The starting design is a 117-residue nanobody, modelled against a STAS domain-containing protein from Spongiactinospora. It sits with CDR2 against an acidic loop of the target and CDR1 and CDR3 alongside. Every structure and binding outcome here is a prediction, with no measured affinity behind it.

Target sequence: MTEHPSDHAPRRMYGGPFLTVRLDHRDTIRSVLAVDGELDVATAPLLVSAMSKVATGGRRHLTVETGGLVFCDVAGARGLLAGQQRLADRGLTMELANVPGTVRRTLDLTGLLNSFRLVPD

Starting binder: EVQLVESGGGLVQTGGSLRLSCTASGSISLRYSSGWYRQVPGTQYELVAGISSLGRLKYEDSVKGRFTISRDNAKNTLYLQMNSLKPEDTGMYYCAGPDVVLMKESWGQGTQVTVSS

Numbering runs sequentially along each chain rather than following an antibody scheme. The binder's Ser33, Ser52, Ser53 and Leu54 hydrogen-bond to the target's Glu38 or Asp40, and its Arg56 forms a salt bridge with Glu38. Nearby, the binder's Lys58 lies against the target's Pro17 and Phe18, while its Tyr32, Pro98, Val100 and Met103 gather around the target's Val41. Each trial modifies the best design so far, which we call the parent sequence.

Trial 1 changes Lys58 to Trp in CDR2, and the change is predicted to help binding. Like the lysine, the tryptophan rests on the target's Pro17 and Phe18, but it also reaches Arg12. A broad aromatic ring plausibly covers this nonpolar patch better than a flexible, charged chain. Elsewhere, the binder's Tyr37 gains a hydrogen bond to the backbone of the target's Tyr14. Trp58 joins the parent sequence.

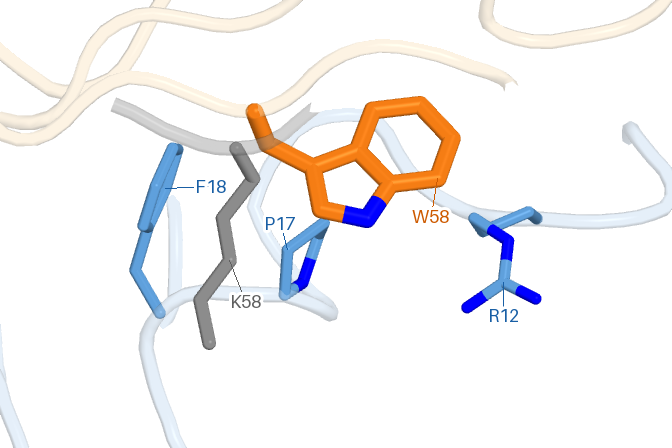
Lys58 to Trp beside the target's Arg12, Pro17 and Phe18, with the old side chain gray, the new one orange and target residues blue. These views use one predicted model apiece and draw its polar contacts as dashes; some don't hold up in repeat predictions, and the text doesn't count them.

Trial 2, Glu105 to Asp in CDR3, seems binding-neutral in the model. The glutamate touches the target's Met13 and Tyr14, while the shorter aspartate keeps the charge and reaches only Tyr14. The Met13 contact appears to matter little, and the parent sequence stays as it is.

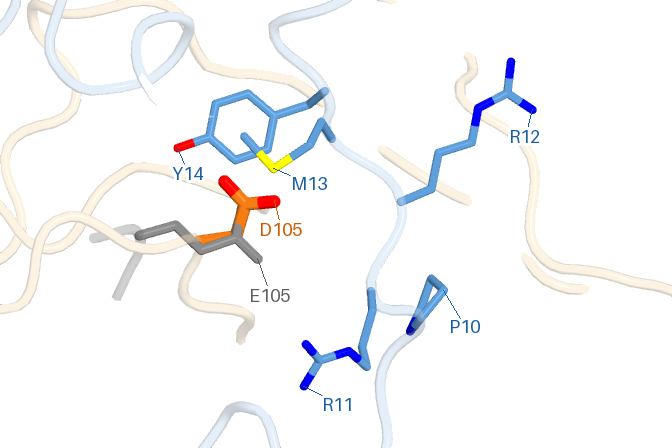
Glu105 to Asp near the target's Arg12, Met13 and Tyr14.

Trial 3 combines Gly50 to Leu and Arg56 to Trp in CDR2, which likely makes a far looser binder. In the parent sequence, Gly50 grazes the target's Phe18 and Arg56 leans on it. With both replaced, the model cannot place the binder reliably. The added bulk may crowd Phe18, and tryptophan cannot pair with the target's Glu38 as arginine can, but the two effects cannot be separated. Neither replacement is kept.

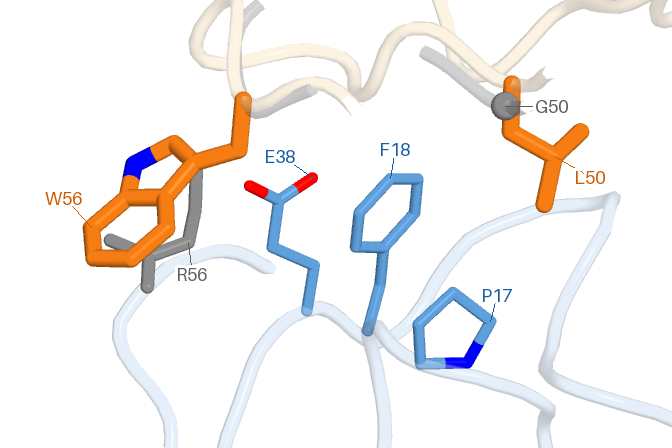
Gly50 to Leu and Arg56 to Trp, with the target's Pro17, Phe18 and Glu38.

Trial 4 changes Ile51 to Phe in CDR2, a replacement expected to hurt binding. Either side chain only brushes the target's Phe18. The losses are elsewhere: the binder's Tyr32 and Met103 leave the target's Val41, and its Trp58 leaves Arg12. This position usually faces into a nanobody's core, so a larger ring may disturb the loops it supports. Ile51 stays.

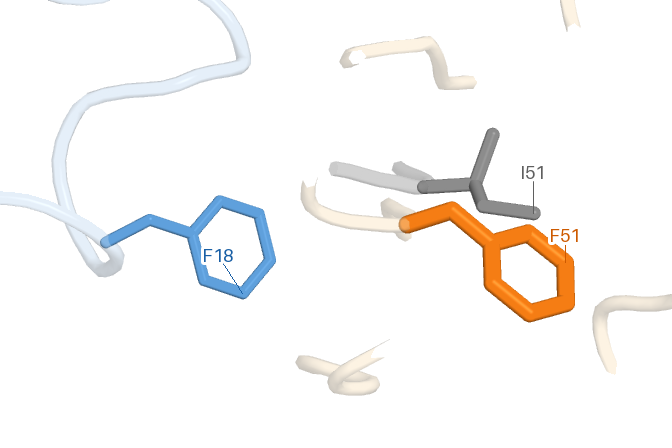
Ile51 to Phe near the target's Phe18.

Trial 5, Ser34 to Lys in CDR1, also seems to hurt predicted binding. Serine and lysine alike make only marginal contact with the target's Tyr14, so the contacts do not explain the decline. The replacement is dropped.

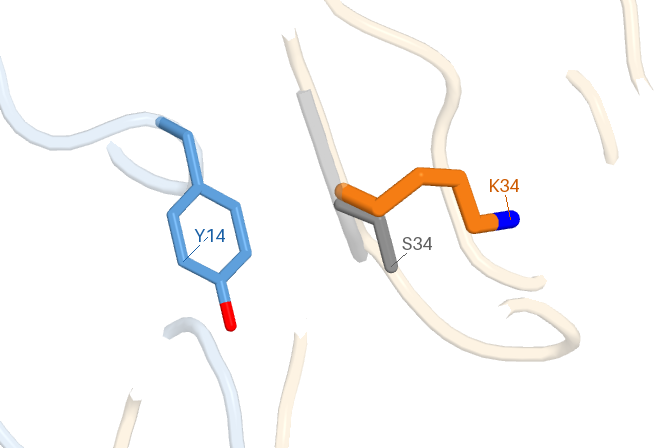
Ser34 to Lys near the target's Tyr14.

Trial 6 changes Ser52 to Trp in CDR2, and the predicted result is a much looser binder. The serine fits against the target's Phe18 while hydrogen-bonding to Glu38. With tryptophan, no dependable binding arrangement emerges. A large ring probably cannot fit that space or reproduce the hydroxyl's bond, and Ser52 is retained.

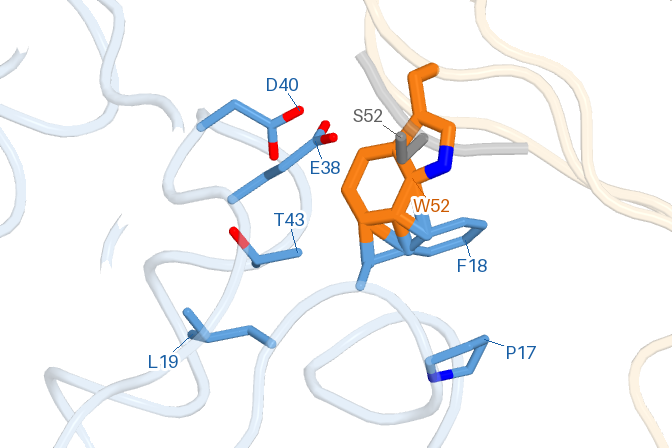
Ser52 to Trp among the target's Pro17, Phe18, Glu38 and Asp40.

Trial 7 pairs Ser33 to Glu in CDR1 with Ala96 to Glu in CDR3, and the change is computed to hurt binding badly. Ser33 holds the target's Asp40 through both backbone and side chain, and Ala96 sits against the target's Tyr14. The variant has no convincing modelled complex. Repulsion between the new Glu33 and that aspartate is a reasonable suspect, though a charge at position 96 could also be costly. Both are discarded.

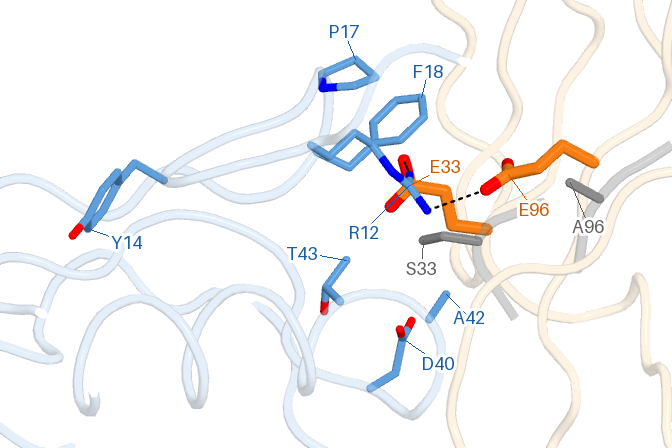
Ser33 to Glu and Ala96 to Glu, with the target's Tyr14, Phe18 and Asp40.

Trial 8 makes Gly35 to Ser in CDR1 and Trp58 to Leu in CDR2, which together seem to weaken modelled binding. Position 35 trades a faint contact with the target's Tyr14 for one with Pro17. Leu58 still meets the target's Pro17 and Phe18 but falls short of Arg12. The binder's Tyr37 also loses its hydrogen bond, and its Arg56 comes off Phe18. Thinner coverage of this patch may be the cause, although neither replacement is tested alone. The parent sequence is unchanged.

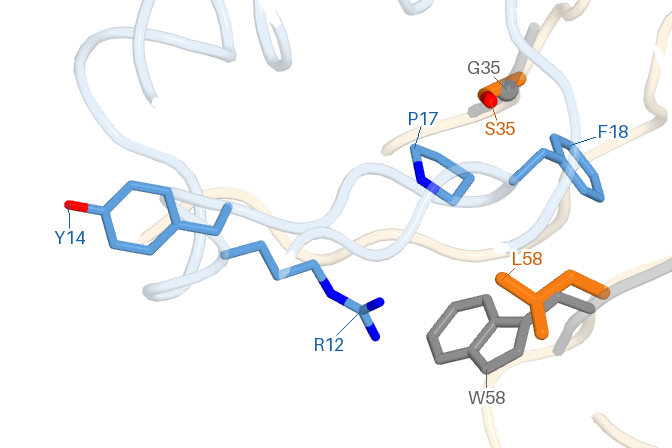
Gly35 to Ser and Trp58 to Leu, with the target's Arg12, Tyr14, Pro17 and Phe18.

Trial 9, Ser53 to Leu in CDR2, likely leaves the binder neither tighter nor looser. Leucine preserves the backbone hydrogen bond to the target's Glu38 and the contact with Phe71, but has no hydroxyl for Asp40. The binder shifts, and its Ser33 also loses a bond to Asp40. New packing, by the binder's Ser33 on the target's Phe18 and its Tyr37 on Ala9 and Arg12, may compensate. Ser53 stays.

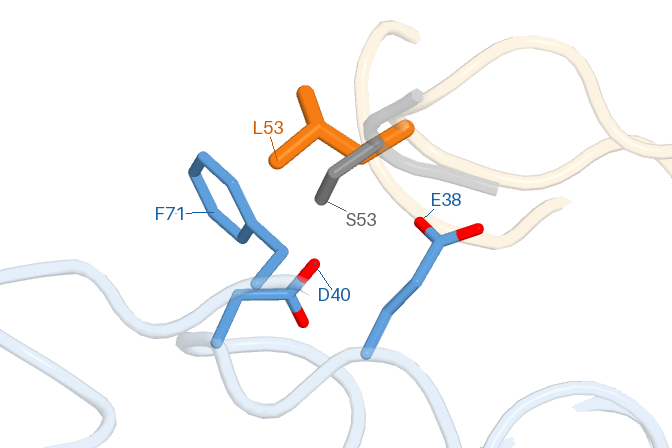
Ser53 to Leu beside the target's Glu38, Asp40 and Phe71.

Trial 10 changes Pro98 to Gly and Lys104 to Gly in CDR3, and the pair is predicted to help binding. Pro98 lies against the target's Tyr14, Val41 and Ala42, whereas Gly98 only skims Val41. Lys104 has no consistent partner, and Gly104 comes just within reach of the target's Val41 and Pro45. In the framework, the binder's Tyr37 and Leu47 pick up the target's Met13. The replaced positions lose packing overall, so the benefit may come from a more flexible loop that settles more easily. Neither glycine can be credited alone, and both enter the parent sequence.

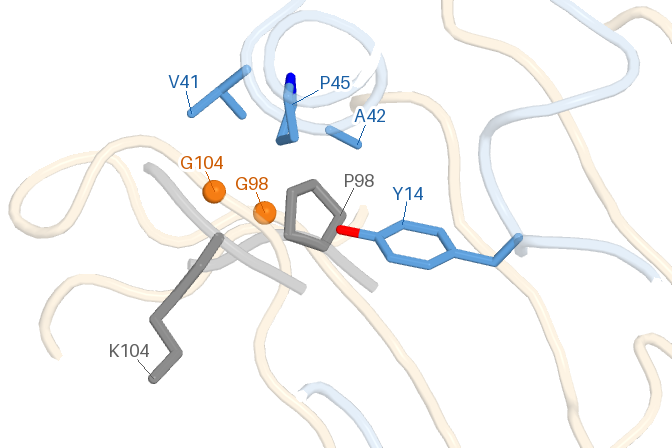
Pro98 to Gly and Lys104 to Gly, with the target's Tyr14, Val41, Ala42 and Pro45.

Trial 11, Ser33 to Thr in CDR1, looks neutral for predicted binding. Threonine keeps the hydroxyl and the hydrogen bonding to the target's Asp40, and adds packing on Phe18 and Ala42. Meanwhile, the binder's Tyr37 loses its bond to the backbone of the target's Met13. The position apparently accepts an extra methyl group without a net gain, so serine remains.

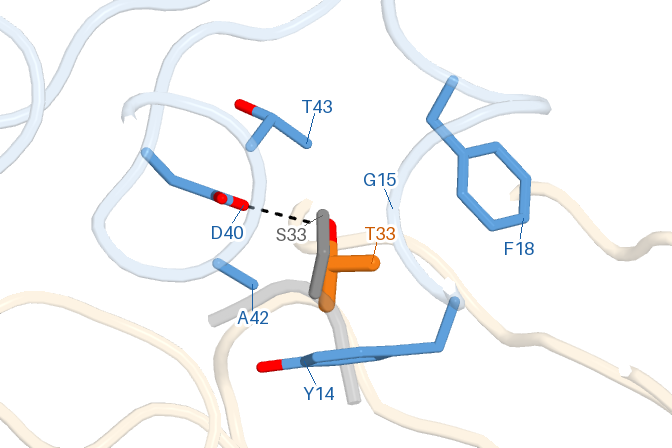
Ser33 to Thr beside the target's Phe18, Asp40 and Ala42.

Trial 12 changes Met103 to Phe in CDR3, which likely makes a tighter binder. Methionine touches the target's Val41, Ala75 and Arg78. With phenylalanine the binder shifts, and the ring settles on the target's Ala44, Pro45 and Val48. These form a nonpolar face of a helix, which plausibly suits a rigid, hydrophobic ring. Phe103 is carried forward.

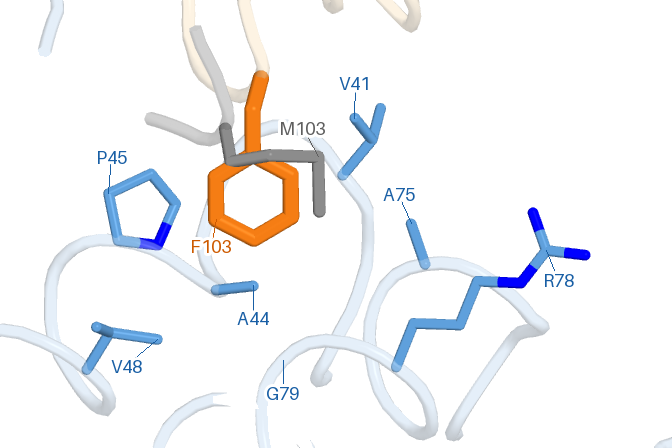
Met103 to Phe among the target's Val41, Ala44, Pro45, Val48, Ala75 and Arg78.

Trial 13 combines Ser53 to Asn in CDR2 with Phe103 to Tyr in CDR3, and the change is expected to hurt binding. Asn53 holds on to the target's Glu38 and Phe71 but loses the bond to Asp40. Tyr103 leaves the target's Ala44, Pro45 and Val48 for Val41 and Ala75, and its backbone bonds to Arg11. Since Leu53 gives up the same Asp40 bond without a net cost, suspicion leans toward the tyrosine leaving the helix, but this trial does not isolate it. Neither is kept.

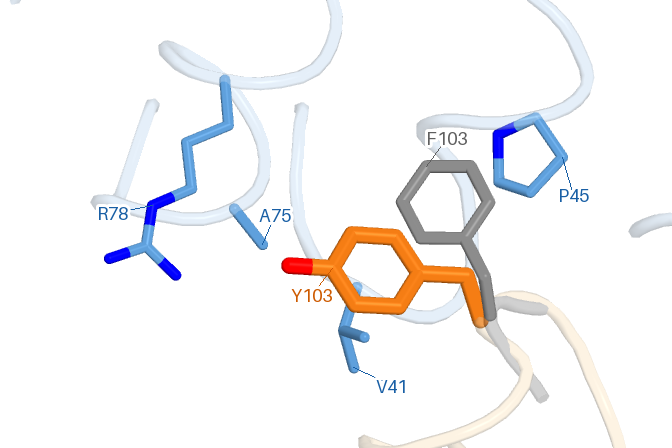
Phe103 to Tyr near the target's Val41, Pro45, Ala75 and Arg78, with the old binder laid onto the new pose.

Trial 14, Ser52 to Met in CDR2, seems to hurt modelled binding severely. The serine's fit against the target's Phe18 and its bond to Glu38 give way to a complex too uncertain to interpret. Methionine is more flexible than tryptophan, but it is probably still too large, and it lacks the hydroxyl. Ser52 stays.

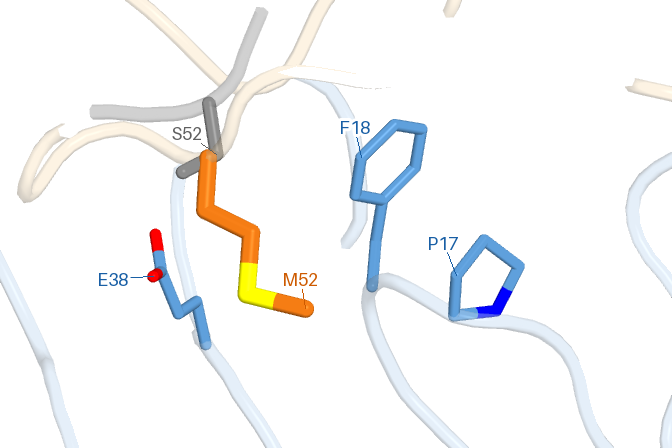
Ser52 to Met beside the target's Pro17, Phe18 and Glu38.

Trial 15 changes Trp58 to Tyr in CDR2, leaving a binder predicted to be about as tight as the parent sequence. By now the tryptophan rests on just the target's Pro17 and Phe18, and tyrosine covers the same residues. Either aromatic ring appears to serve, and Trp58 is retained.

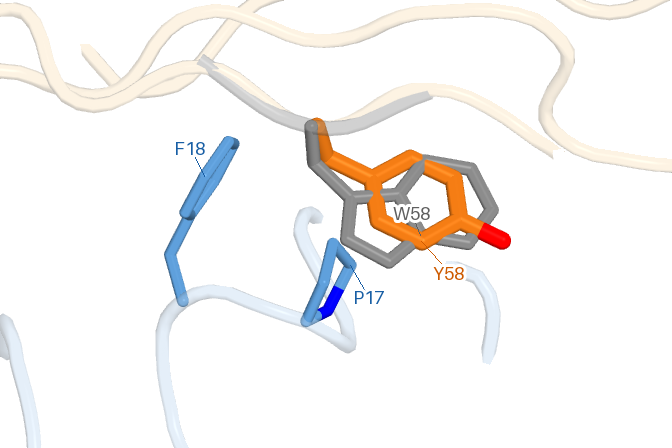
Trp58 to Tyr against the target's Pro17 and Phe18, with the old binder laid onto the new pose.

Trial 16 pairs Ile51 to Leu in CDR2 with Gly104 to Tyr in CDR3, a change computed to hurt binding greatly. Position 51 remains at the fringe of the target's Phe18. In the current parent sequence, Gly104 makes a backbone-to-backbone hydrogen bond with the target's Val41, whereas Tyr104 hardly reaches that residue. The binder shifts, and its Glu105 comes off the target's Ala42. A bulky side chain may block the close approach that glycine allows, though Leu51 could contribute too. Both are dropped.

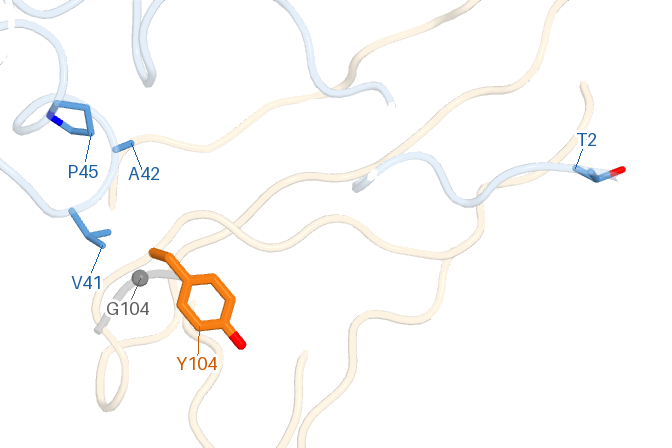
Gly104 to Tyr near the target's Val41, Ala42 and Pro45.

Trial 17, Ser52 to Leu in CDR2, seems to weaken predicted binding sharply. Leucine touches the target's Phe18 and Ala42, but the bond to Glu38 is gone and the binder docks differently. As with tryptophan and methionine, a larger side chain without a hydroxyl appears incompatible with the original fit. The serine is kept.

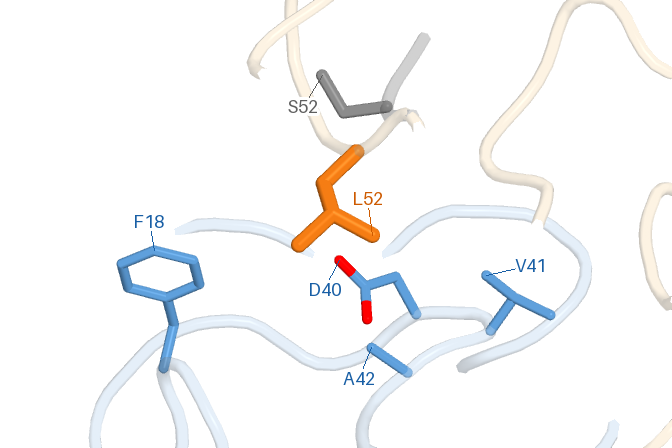
Ser52 to Leu with the target's Phe18, Asp40, Val41 and Ala42, and the old binder laid onto the new pose.

Trial 18 changes Gly50 to Tyr in CDR2, which likely makes a looser binder. Glycine scarcely meets the target's Phe18, while tyrosine spreads across Gly15, Gly16, Pro17 and Phe18. The added contacts do not explain the decline, though the ring may be crowding a space that is better left open. Gly50 stays.

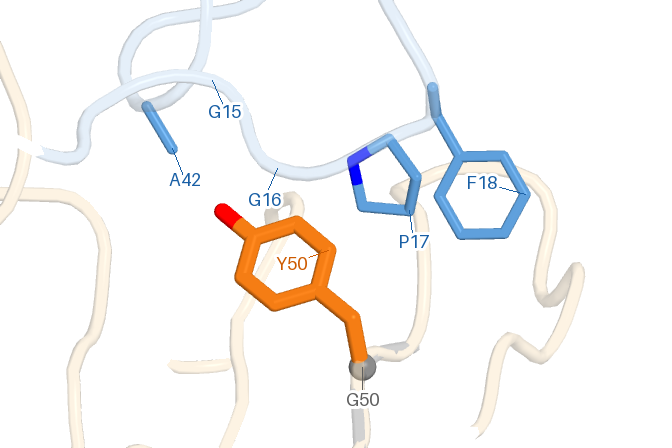
Gly50 to Tyr against the target's Gly15, Gly16, Pro17 and Phe18, with the old binder laid onto the new pose.

The best design overall is the one from trial 12, carrying Lys58 to Trp, Pro98 to Gly, Met103 to Phe and Lys104 to Gly. It is predicted to bind far better than the starting design, and its interface is modelled with confidence.

Final binder: EVQLVESGGGLVQTGGSLRLSCTASGSISLRYSSGWYRQVPGTQYELVAGISSLGRLWYEDSVKGRFTISRDNAKNTLYLQMNSLKPEDTGMYYCAGGDVVLFGESWGQGTQVTVSS

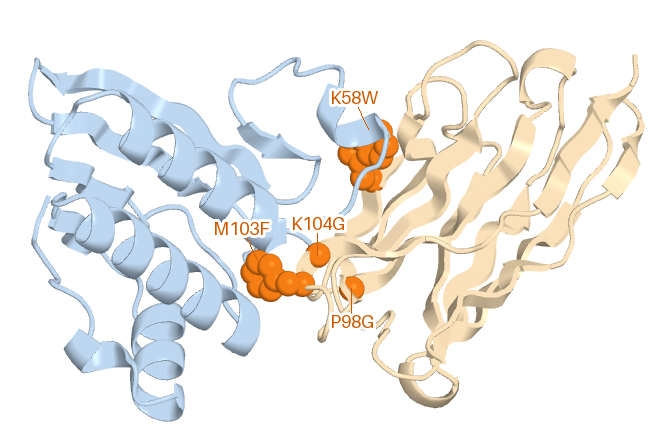
The whole final complex, with the target pale blue, the binder pale orange and the side chains that differ from the start shown as orange spheres.

For this target, the predictions favor small hydrogen-bonding side chains facing its Glu38 and Asp40. Binder position 52 is the strictest, with serine far ahead of every alternative tried. Position 33 accepts serine or threonine, and position 53 tolerates leucine, which keeps the backbone bond to Glu38. The binder's Leu54 and Arg56 complete this region with packing on the target's Phe71 and a salt bridge to Glu38.

On either side, the predictions favor aromatic rings over nonpolar patches: tryptophan or tyrosine at binder position 58 for the target's Pro17 and Phe18, and phenylalanine at 103 for its Ala44, Pro45 and Val48. In CDR3 they favor the glycine pair at 98 and 104, with the backbone of 104 close enough to bond to the target's Val41.

They disfavor extra bulk at binder positions 50, 51 and 52, and lysine at 34. Acidic residues at 33 and 96 and tyrosine at 103 or 104 also look risky, although each appears only alongside another replacement. More contact alone is no guarantee of better predicted binding: large rings pay off on the flanking patches, while the center favors staying small and polar.